The target is a putative retrotransposon hot spot (RHS) protein from Trypanosoma cruzi.

Target sequence: MSGNQASAVPQGDDQRRARPESENVTDQPAATHIRVEEARRTQWTMSSTVRDILMEGSTSRTNMKLNDFLRSNLGGTAAVGEDHNVTMQAFVQEPDAYIQDQQLLGRIFNLPEYQELERELEEKKILLEASYKLHHGGVHFLEQWRGYQGKATLTPLVCEKLNGVFAQVQRKENVRQMKERCLRQRRFLKL

Starting binder sequence: MNTLVQLKLFRRRVLNNFFRQAEEIMKSGDPKAQEKLDELAKEYDKKIKQIEELMEMVKEEEAKQ

The two are predicted to dock like this:
């Protein structure tokens, strides 16, 4: 029995928010801006590294500044202390280095938004650890993931992420091949 | 002092130590790195479960008051 299955790291498989992602403020600029963002988010291929896939996009809320977090979640009167220009990633790692007031820490720790950030950070560490394990197991690229025999030693978080990306890339590749077959058939029939 | 806050801070320190040591093992190039990581994970899983049990006991005591 692998110790990875008994994981000492909390297995937060709760979604990062209570709802599916739905972030559409009035951030609908010109079509050009939208296309750029879509291209960056959908560029995985079978040659993509599993490390890049595992580490992509796991950091946006953890890069929020503590000051911004406090204002958003505790209100303007919660601006407490000096330069809290540290990231939430740094704060979560050692909260009492930045805030000495234990009543305030208790209020922060009870915020659902903070608990979600903690879970996201721990998931990031799990994903990083899995990237090392896959590397040592000979799985460097997405195409090698399907045949990996050690999936039972990985957390559901890792498996769900890689399976999801693999299925997305496979579907895109199937469509592309189908289109190319149709084009080659048309050229072949031109005699 | 706030016992639950202190337990949560302690849990964080234990987790930080685990991730730091795990990264060192995986970077070392040790041919037995996976075995060492599995042993480390077992040890820290016990520690985290014990801390989480204490946190639940404290939460239950505070709910009575």
């Amino acid at each position: 029995m692998s110790g990875n299955q008994a994981s000492a790291v909390p297995q937060g498989d709760d979604q990062r928010r209570a709802r599916p992602e739905s972030e559409n403020v009035t951030d609908q600029p010109a079509a050009t801006h939208i296309r750029v963002e879509e291209a960056r988010r959908t560029q995985w291929t079978m040659s993509s590294t599993v490390r890049d896939i595992l580490m992509e996009g796991s950091t946006s809320r953890t890069n929020m500044k503590l000051n911004d977090f406090l204002r958003s979640n505790l209100g303007g009167t919660a601006a407490v202390g000096e330069d809290h220009n540290v990231t939430m990633q740094a704060f979560v790692q050692e909260p009492d280095a930045y805030i000495q007031d234990q009543q305030l820490l208790g209020r922060i720790f009870n915020l659902p938004e903070y608990q979600e950030l903690e879970r996201e950070l721990e998931e990031k560490k799990i994903l990083l650890e899995a990237s090392y394990k896959l590397h040592h197991g000979g799985v460097h690229f997405l195409e090698q993931w399907r045949g990996y025999q050690g999936k039972a030693t990985l957390t559901p978080l890792v498996c769900e992420k890689l399976n999801g990306v693999f299925a997305q890339v496979q579907r895109k590749e199937n469509v592309r091949q189908m289109k190319e077959r149709c084009l080659r058939q048309r050229r072949f029939l031109k005699l | 002092m706030n016992t639950l806050v202190q337990l949560k801070l302690f849990r964080r320190r234990v987790l930080n130590n685990f991730f730091r040591q795990a990264e060192e093992i995986m970077k070392s190039g040790d041919p037995k790195a996976q075995e060492k990581l599995d042993e480390l994970a077992k040890e820290y899983d016990k520690k985290i479960k014990q801390i989480e049990e204490l946190m639940e006991m404290v939460k239950e005591e505070e709910a009575k008051q």

Every structure and binding outcome here is a computed prediction, and none has been measured in an experiment.

What is your verdict on R11I, F19H and D45E together: a help, a hindrance, or neither? Neither, by the prediction, so the starting binder remains the parent sequence, the best design so far. On the binder's first helix, R11I gives up a salt bridge to the target's E122. H19 stays against the target's K125, as the phenylalanine did, and adds hydrogen bonds to E122 and E129. Position 45, on the second helix, makes no lasting contact either way. The binder shifts, and the gains may simply offset the loss.

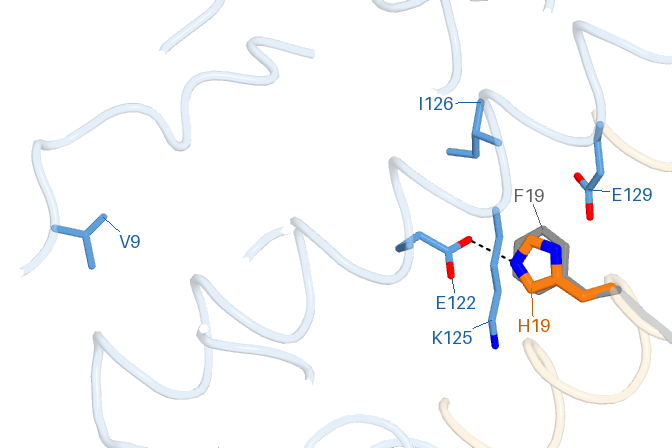
F19H near the target's E122, K125 and E129, with the old side chain in gray, the new one in orange and target residues in blue. Each close-up shows one of several predicted models, with close polar atoms joined by dashes; the discussion ignores those that don't recur across predictions.

Do K8I, L9K and N16K damage the interface? Yes, predicted binding suffers badly, and the variant has no reliable placement on the target. In the parent sequence, K8 rests on the target's F109, L9 nestles among P95, D96 and F109, and N16 hydrogen-bonds to the backbone of Q93. Putting a charge into the leucine's largely nonpolar site is a plausible cause, but this step cannot separate the mutations.

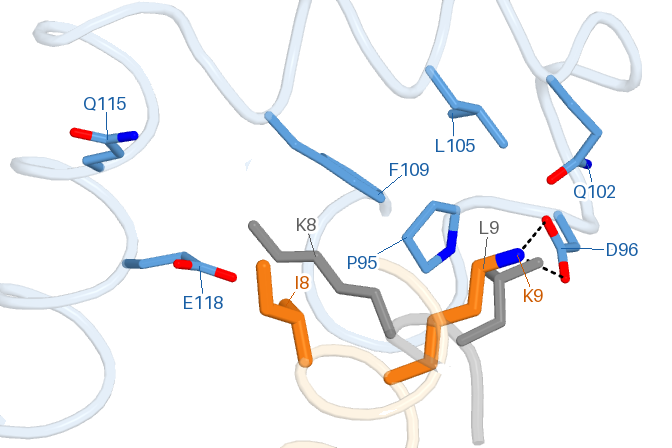
L9K and K8I with the target's P95, D96, F109 and E118.

How would you rate Q6E, L15H and D38T? Very harmful, most likely. The binder's Q6 hydrogen-bonds to the target's Q102, which E6 only grazes. H15 presses more closely on the target's E122 than the leucine did, position 38 on the second helix has no lasting contact before or after, and the binder moves. The lost hydrogen bond may matter, though these contacts hardly explain so large a drop.

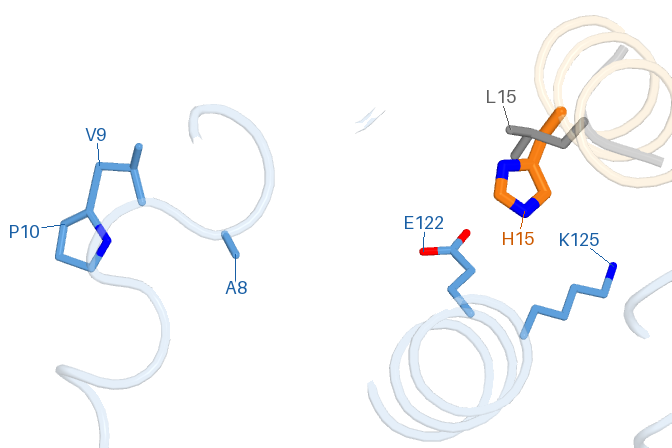
L15H beside the target's E122 and K125.

Do R12G, N16S and F19Y make the binder stickier? No, it is predicted to be far less sticky, with no dependable bound arrangement. The binder's R12 had formed salt bridges to the target's E118 and E122, lain against V92 and Q93, and hydrogen-bonded to the V92 backbone. Glycine has no side chain for any of this and tends to weaken a helix, making it the leading suspect. Still, N16's bond to the target's Q93 and F19's contact with K125 are also at stake.

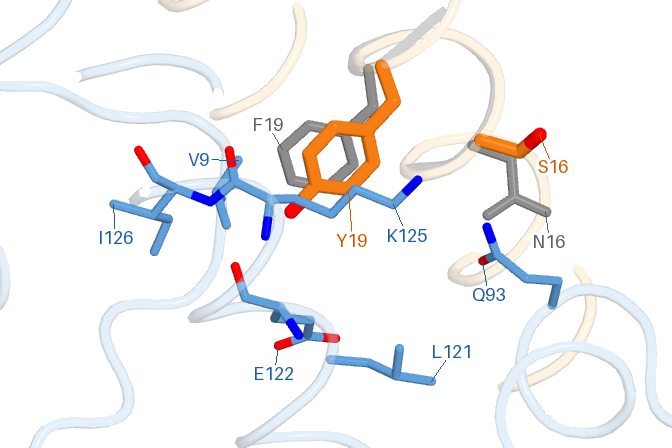
F19Y and N16S laid onto the earlier design's pose, near the target's Q93, L121 and K125.

Would you keep or drop a variant with V5W, F18M and D45Q? Drop it; predicted binding falls sharply, and no trustworthy complex emerges. The binder's V5 fits against the target's L105 and F109, while F18 only brushes E129 and D45 makes no lasting contact. Tryptophan may be too bulky for the valine's place, although it is not tested alone.

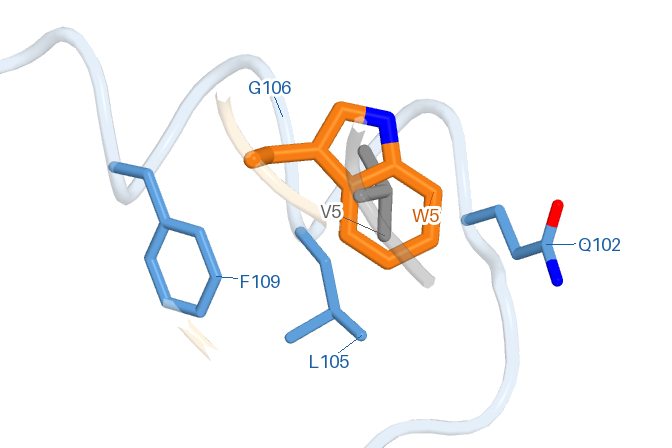
V5W among the target's Q102, L105, G106 and F109.

Could M26K give the binder a tighter hold? Yes, the modelled hold is tighter, and this variant becomes the parent sequence. M26, far along the first helix, lay against the target's Y132 and K133, with a backbone hydrogen bond to H136. Lysine keeps the Y132 contact and forms a salt bridge with E129. The binder also shifts, bringing L37 of its second helix onto the target's Y132. The gain belongs to this mutation, but could come from either the charge pairing or the new seating.

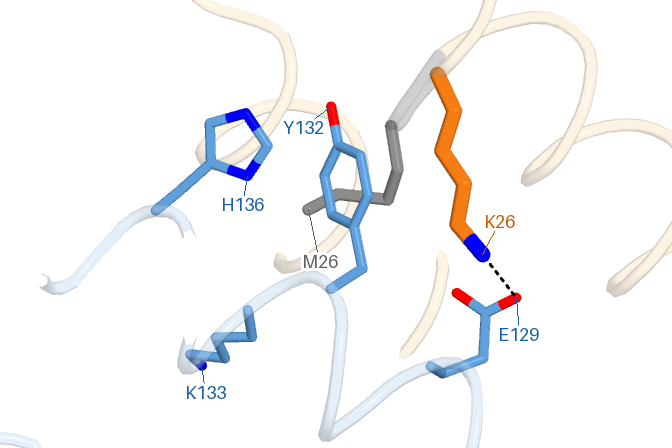
M26K with the target's E129, Y132, K133 and H136.

Are N2Q, Q6Y and R12Y a help, a hindrance, or neither? A hindrance, says the prediction. The binder's Q2 gains closer contact with the target's Q102, but Y6 loses the hydrogen bond that Q6 made there. In the shifted complex, Y12 touches the target's V92, P95 and F109 and hydrogen-bonds to Y114 and E118. A neutral ring cannot replace arginine's salt bridges, however, so this acidic patch may prefer a positive charge. The change at position 6 could share the blame.

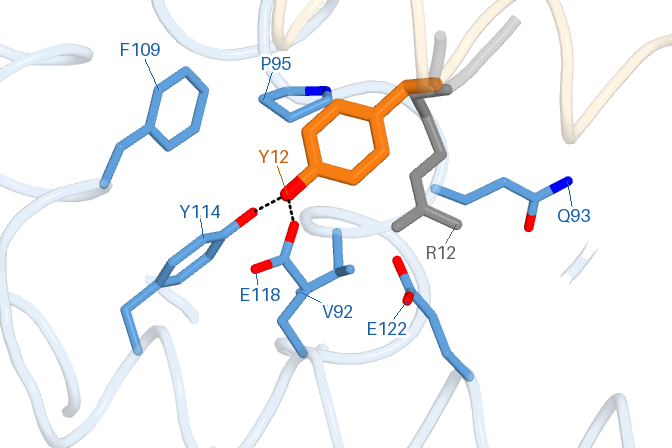
R12Y among the target's V92, P95, F109, Y114, E118 and E122.

Would K8F, F19Y and K26M harm the interface? No, binding likely holds, and the parent sequence stays. F8 trades lysine's salt bridge with the target's E118 for broader nonpolar contact with F109, Y114 and E118. Y19 stays on the target's K125 while moving from E129 to E122. M26 gives up the E129 salt bridge and regains its backbone bond to the target's H136. Reversing the earlier gain has no net cost here, perhaps because the other mutations and a shift of the binder compensate. The tolerance of F19Y also points toward R12G or N16S in the earlier collapse.

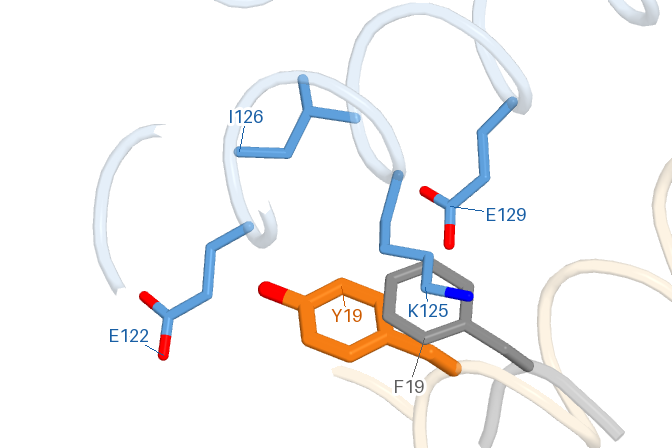
F19Y near the target's E122, K125 and E129.

What rating would you give K8I, K26H and I48V? Beneficial, most likely, and all three pass into the new parent sequence. I8 keeps the contact with the target's F109 without the E118 salt bridge. H26 surrenders the E129 salt bridge and sets its ring against the target's Y132 and H135. Position 48, on the second helix, has no lasting contact before or after.

As the binder resettles, its F18 meets the target's E129, A22 meets Y132 and Q34 meets H136, while its E23 escapes an unfavorable approach to E129. A better fit around Y132 may explain the gain, though no single mutation can claim it. K8I's presence here also makes L9K or N16K the likelier cause of that earlier loss.

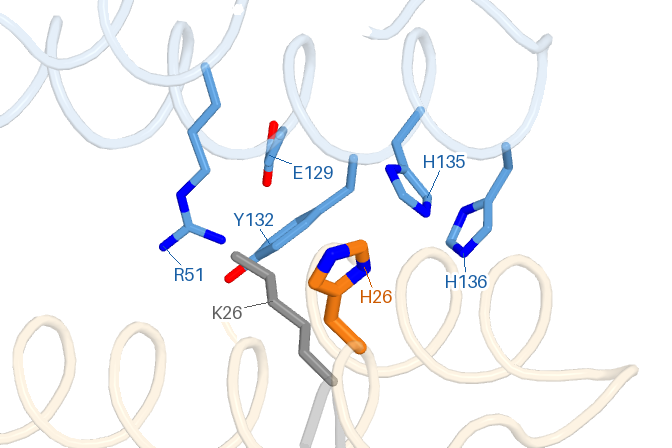
K26H with the target's E129, Y132, H135 and H136.

Is the binder stickier with A22M? No, it is predicted to be about equally sticky, so A22 stays. Alanine already touches the target's Y132, and methionine extends the contact to L128 and E129. There is room for a longer side chain, but the cost of ordering a flexible one may cancel the benefit.

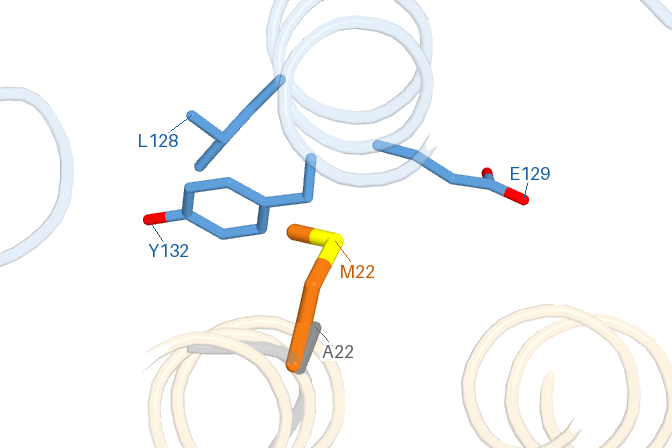
A22M near the target's L128, E129 and Y132, with the old binder laid onto the new pose.

Would you keep F18H, A22M and E23G together? Either way; computed binding hardly shifts, and the parent sequence stands. H18 preserves phenylalanine's contacts with the target's K125 and E129 and adds a hydrogen bond to E129. M22 again reaches the target's L128. G23 loses glutamate's salt bridge to the target's R51 and its hydrogen bonds to Y132. Either these changes balance, or each matters little.

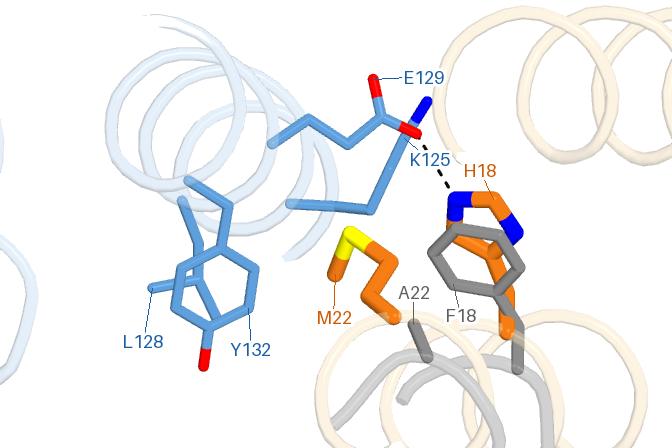
A22M and F18H beside the target's K125, L128, E129 and Y132.

Could M1F, L15E and N16Y tighten the binder's grip? No, the predicted grip is looser. Position 1 makes no lasting contact in either form. E15 gains a salt bridge to the target's K125 but loses leucine's nonpolar contact with L121. Y16 merely leans on the target's Q93, where asparagine hydrogen-bonded to both backbone and side chain. The binder's R12 also loses its contact with Q93 and its bond to the V92 backbone. The new charge pair seems unable to repay these losses of close fit.

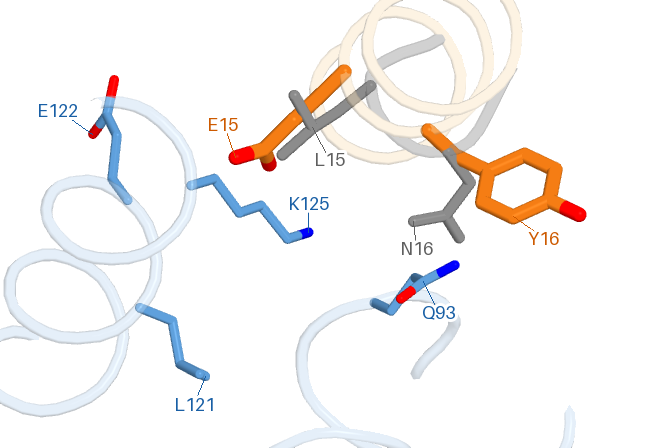
L15E and N16Y with the target's Q93, L121, E122 and K125.

What is your call on E23G, K46A and K47R: help, hindrance, or neither? Neither, in the prediction, and none is carried forward. G23 again abandons the target's R51 and scarcely reaches Y132. Positions 46 and 47, on the second helix, have no lasting target contact before or after, so nothing obvious compensates. The glutamate's bonds begin to look dispensable.

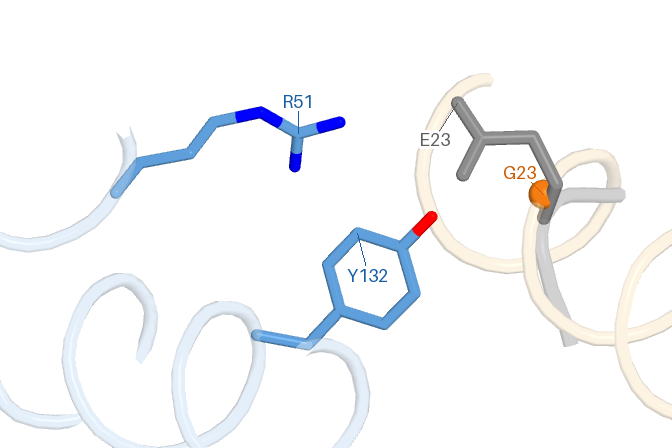
E23G near the target's R51 and Y132.

Do N2I, R13K and Q34N weaken the interface? No, binding likely holds, and the parent sequence is unchanged. I2 loses a faint touch on the target's Q102, and K13 lacks arginine's salt bridge to D96. On the second helix, the shorter N34 leaves the target's H136 for K133, hydrogen-bonding to its backbone. These contacts appear to be minor or interchangeable.

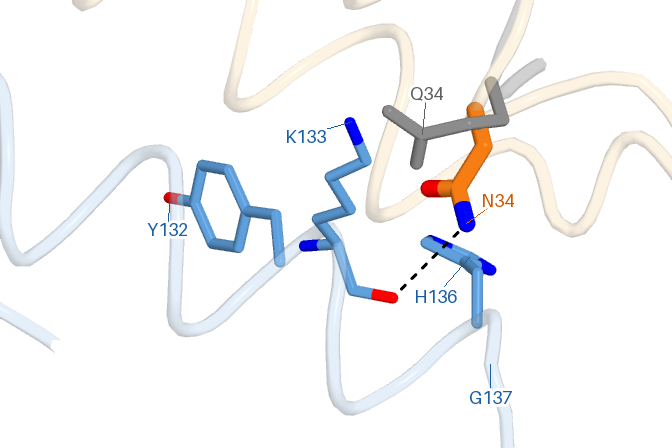
Q34N with the target's Y132, K133 and H136.

How does E23G rate on its own? Neutral, most likely, so E23 is retained. The salt bridge to the target's R51 and the hydrogen bonds to Y132 disappear, with no other mutation to mask the effect. Polar contacts can contribute little when water satisfies the same groups nearly as well, which may be the case here.

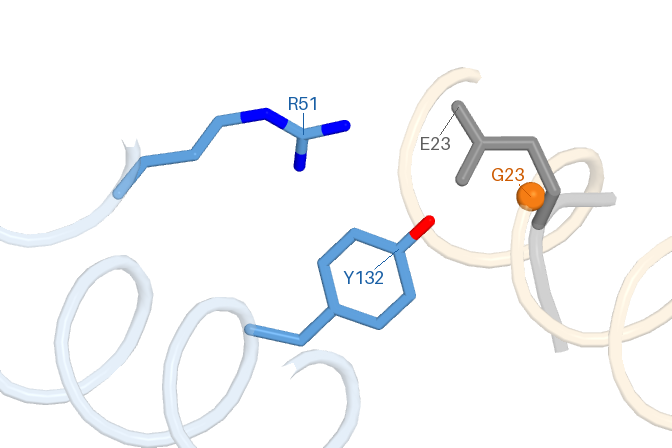
The lone mutation E23G beside the target's R51 and Y132.

Does F18H alone make the binder stickier? No, modelled stickiness is about the same, and F18 stays. Phenylalanine lies against the target's K125 and E129, whereas histidine lets go of K125 and hydrogen-bonds to E129. The binder's L15 and A22 pick up contacts with the target's E122 and E129, respectively. This charged surface seems to accept either ring.

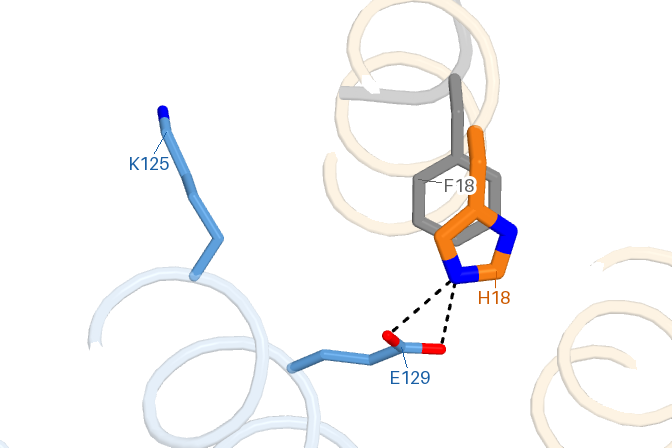
F18H next to the target's K125 and E129.

Would you keep or drop V14A, A22M and A41S? It makes little difference to predicted binding, so the parent sequence remains. Position 14 has no lasting contact either way, and M22 once more spreads from the target's Y132 to L128 and E129. S41, on the second helix, turns a glancing contact with the target's E129 into a hydrogen bond. Again, an added bond to that glutamate brings no evident gain.

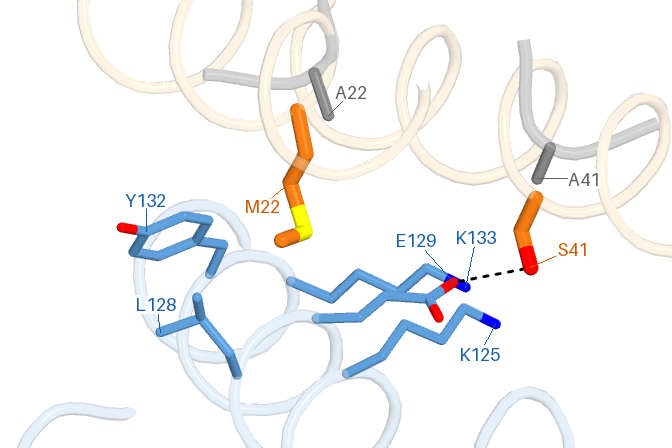
A22M and A41S near the target's L128, E129 and Y132.

Could K46A give a firmer hold? No, the predicted hold stays similar, and the mutation is left behind. Neither lysine nor alanine at this second-helix position keeps contact with the target. The binder's distant R12 loses its hydrogen bond to the target's V92 backbone, a change with no clear link to the mutation, which suggests that this bond alone is not decisive.

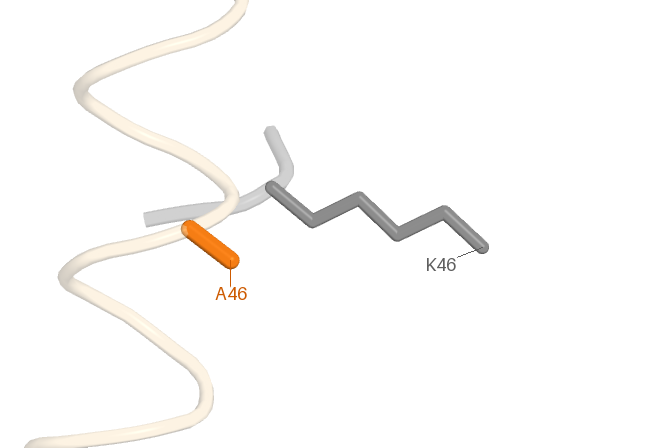
K46A, with no target residue close enough to be drawn.

The best design overall comes from the K8I, K26H and I48V step. It differs from the start by K8I, M26H and I48V, and is predicted to bind better, with a confidently modelled interface.

Final binder sequence: MNTLVQLILFRRRVLNNFFRQAEEIHKSGDPKAQEKLDELAKEYDKKVKQIEELMEMVKEEEAKQ

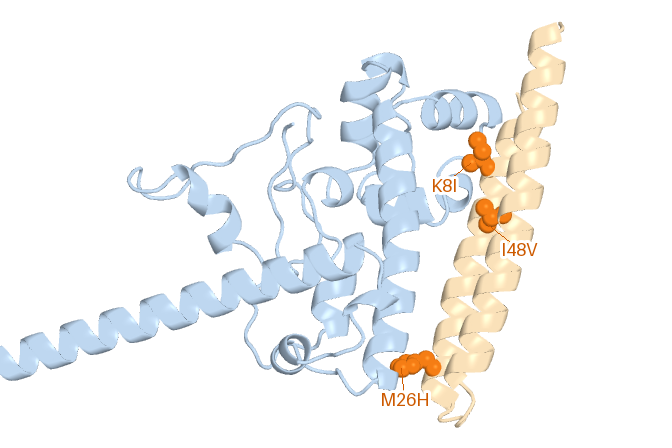
The whole final complex, with the target in pale blue, the binder in pale orange and side chains that differ from the start as orange spheres.

So what does this target want from a binder? The predictions favor a first helix laid across the target's helices and supported by the second. At one end, modest nonpolar side chains at binder positions 5, 8 and 9 cover the target's P95, L105 and F109, though position 8 also accepts lysine or phenylalanine. In the middle, they favor arginine at 12 facing the target's acidic E118, asparagine at 16 bonding to Q93, leucine at 15 against L121, and rings at 18 and 19 along K125 and its neighbors. At the far end, the binder's A22, H26 and L37 gather around the target's Y132. Position 26 is the only place where a lone mutation improves predicted binding.

The predictions argue against great bulk at binder position 5, charge at 9 or 15, and replacing Q6, R12 or N16, although each warning rests on mutations made in groups. They offer little reward for enlarging the binder's A22, preserving its E23 salt bridge, adding hydrogen bonds to the target's E129, or altering second-helix positions that do not touch the target.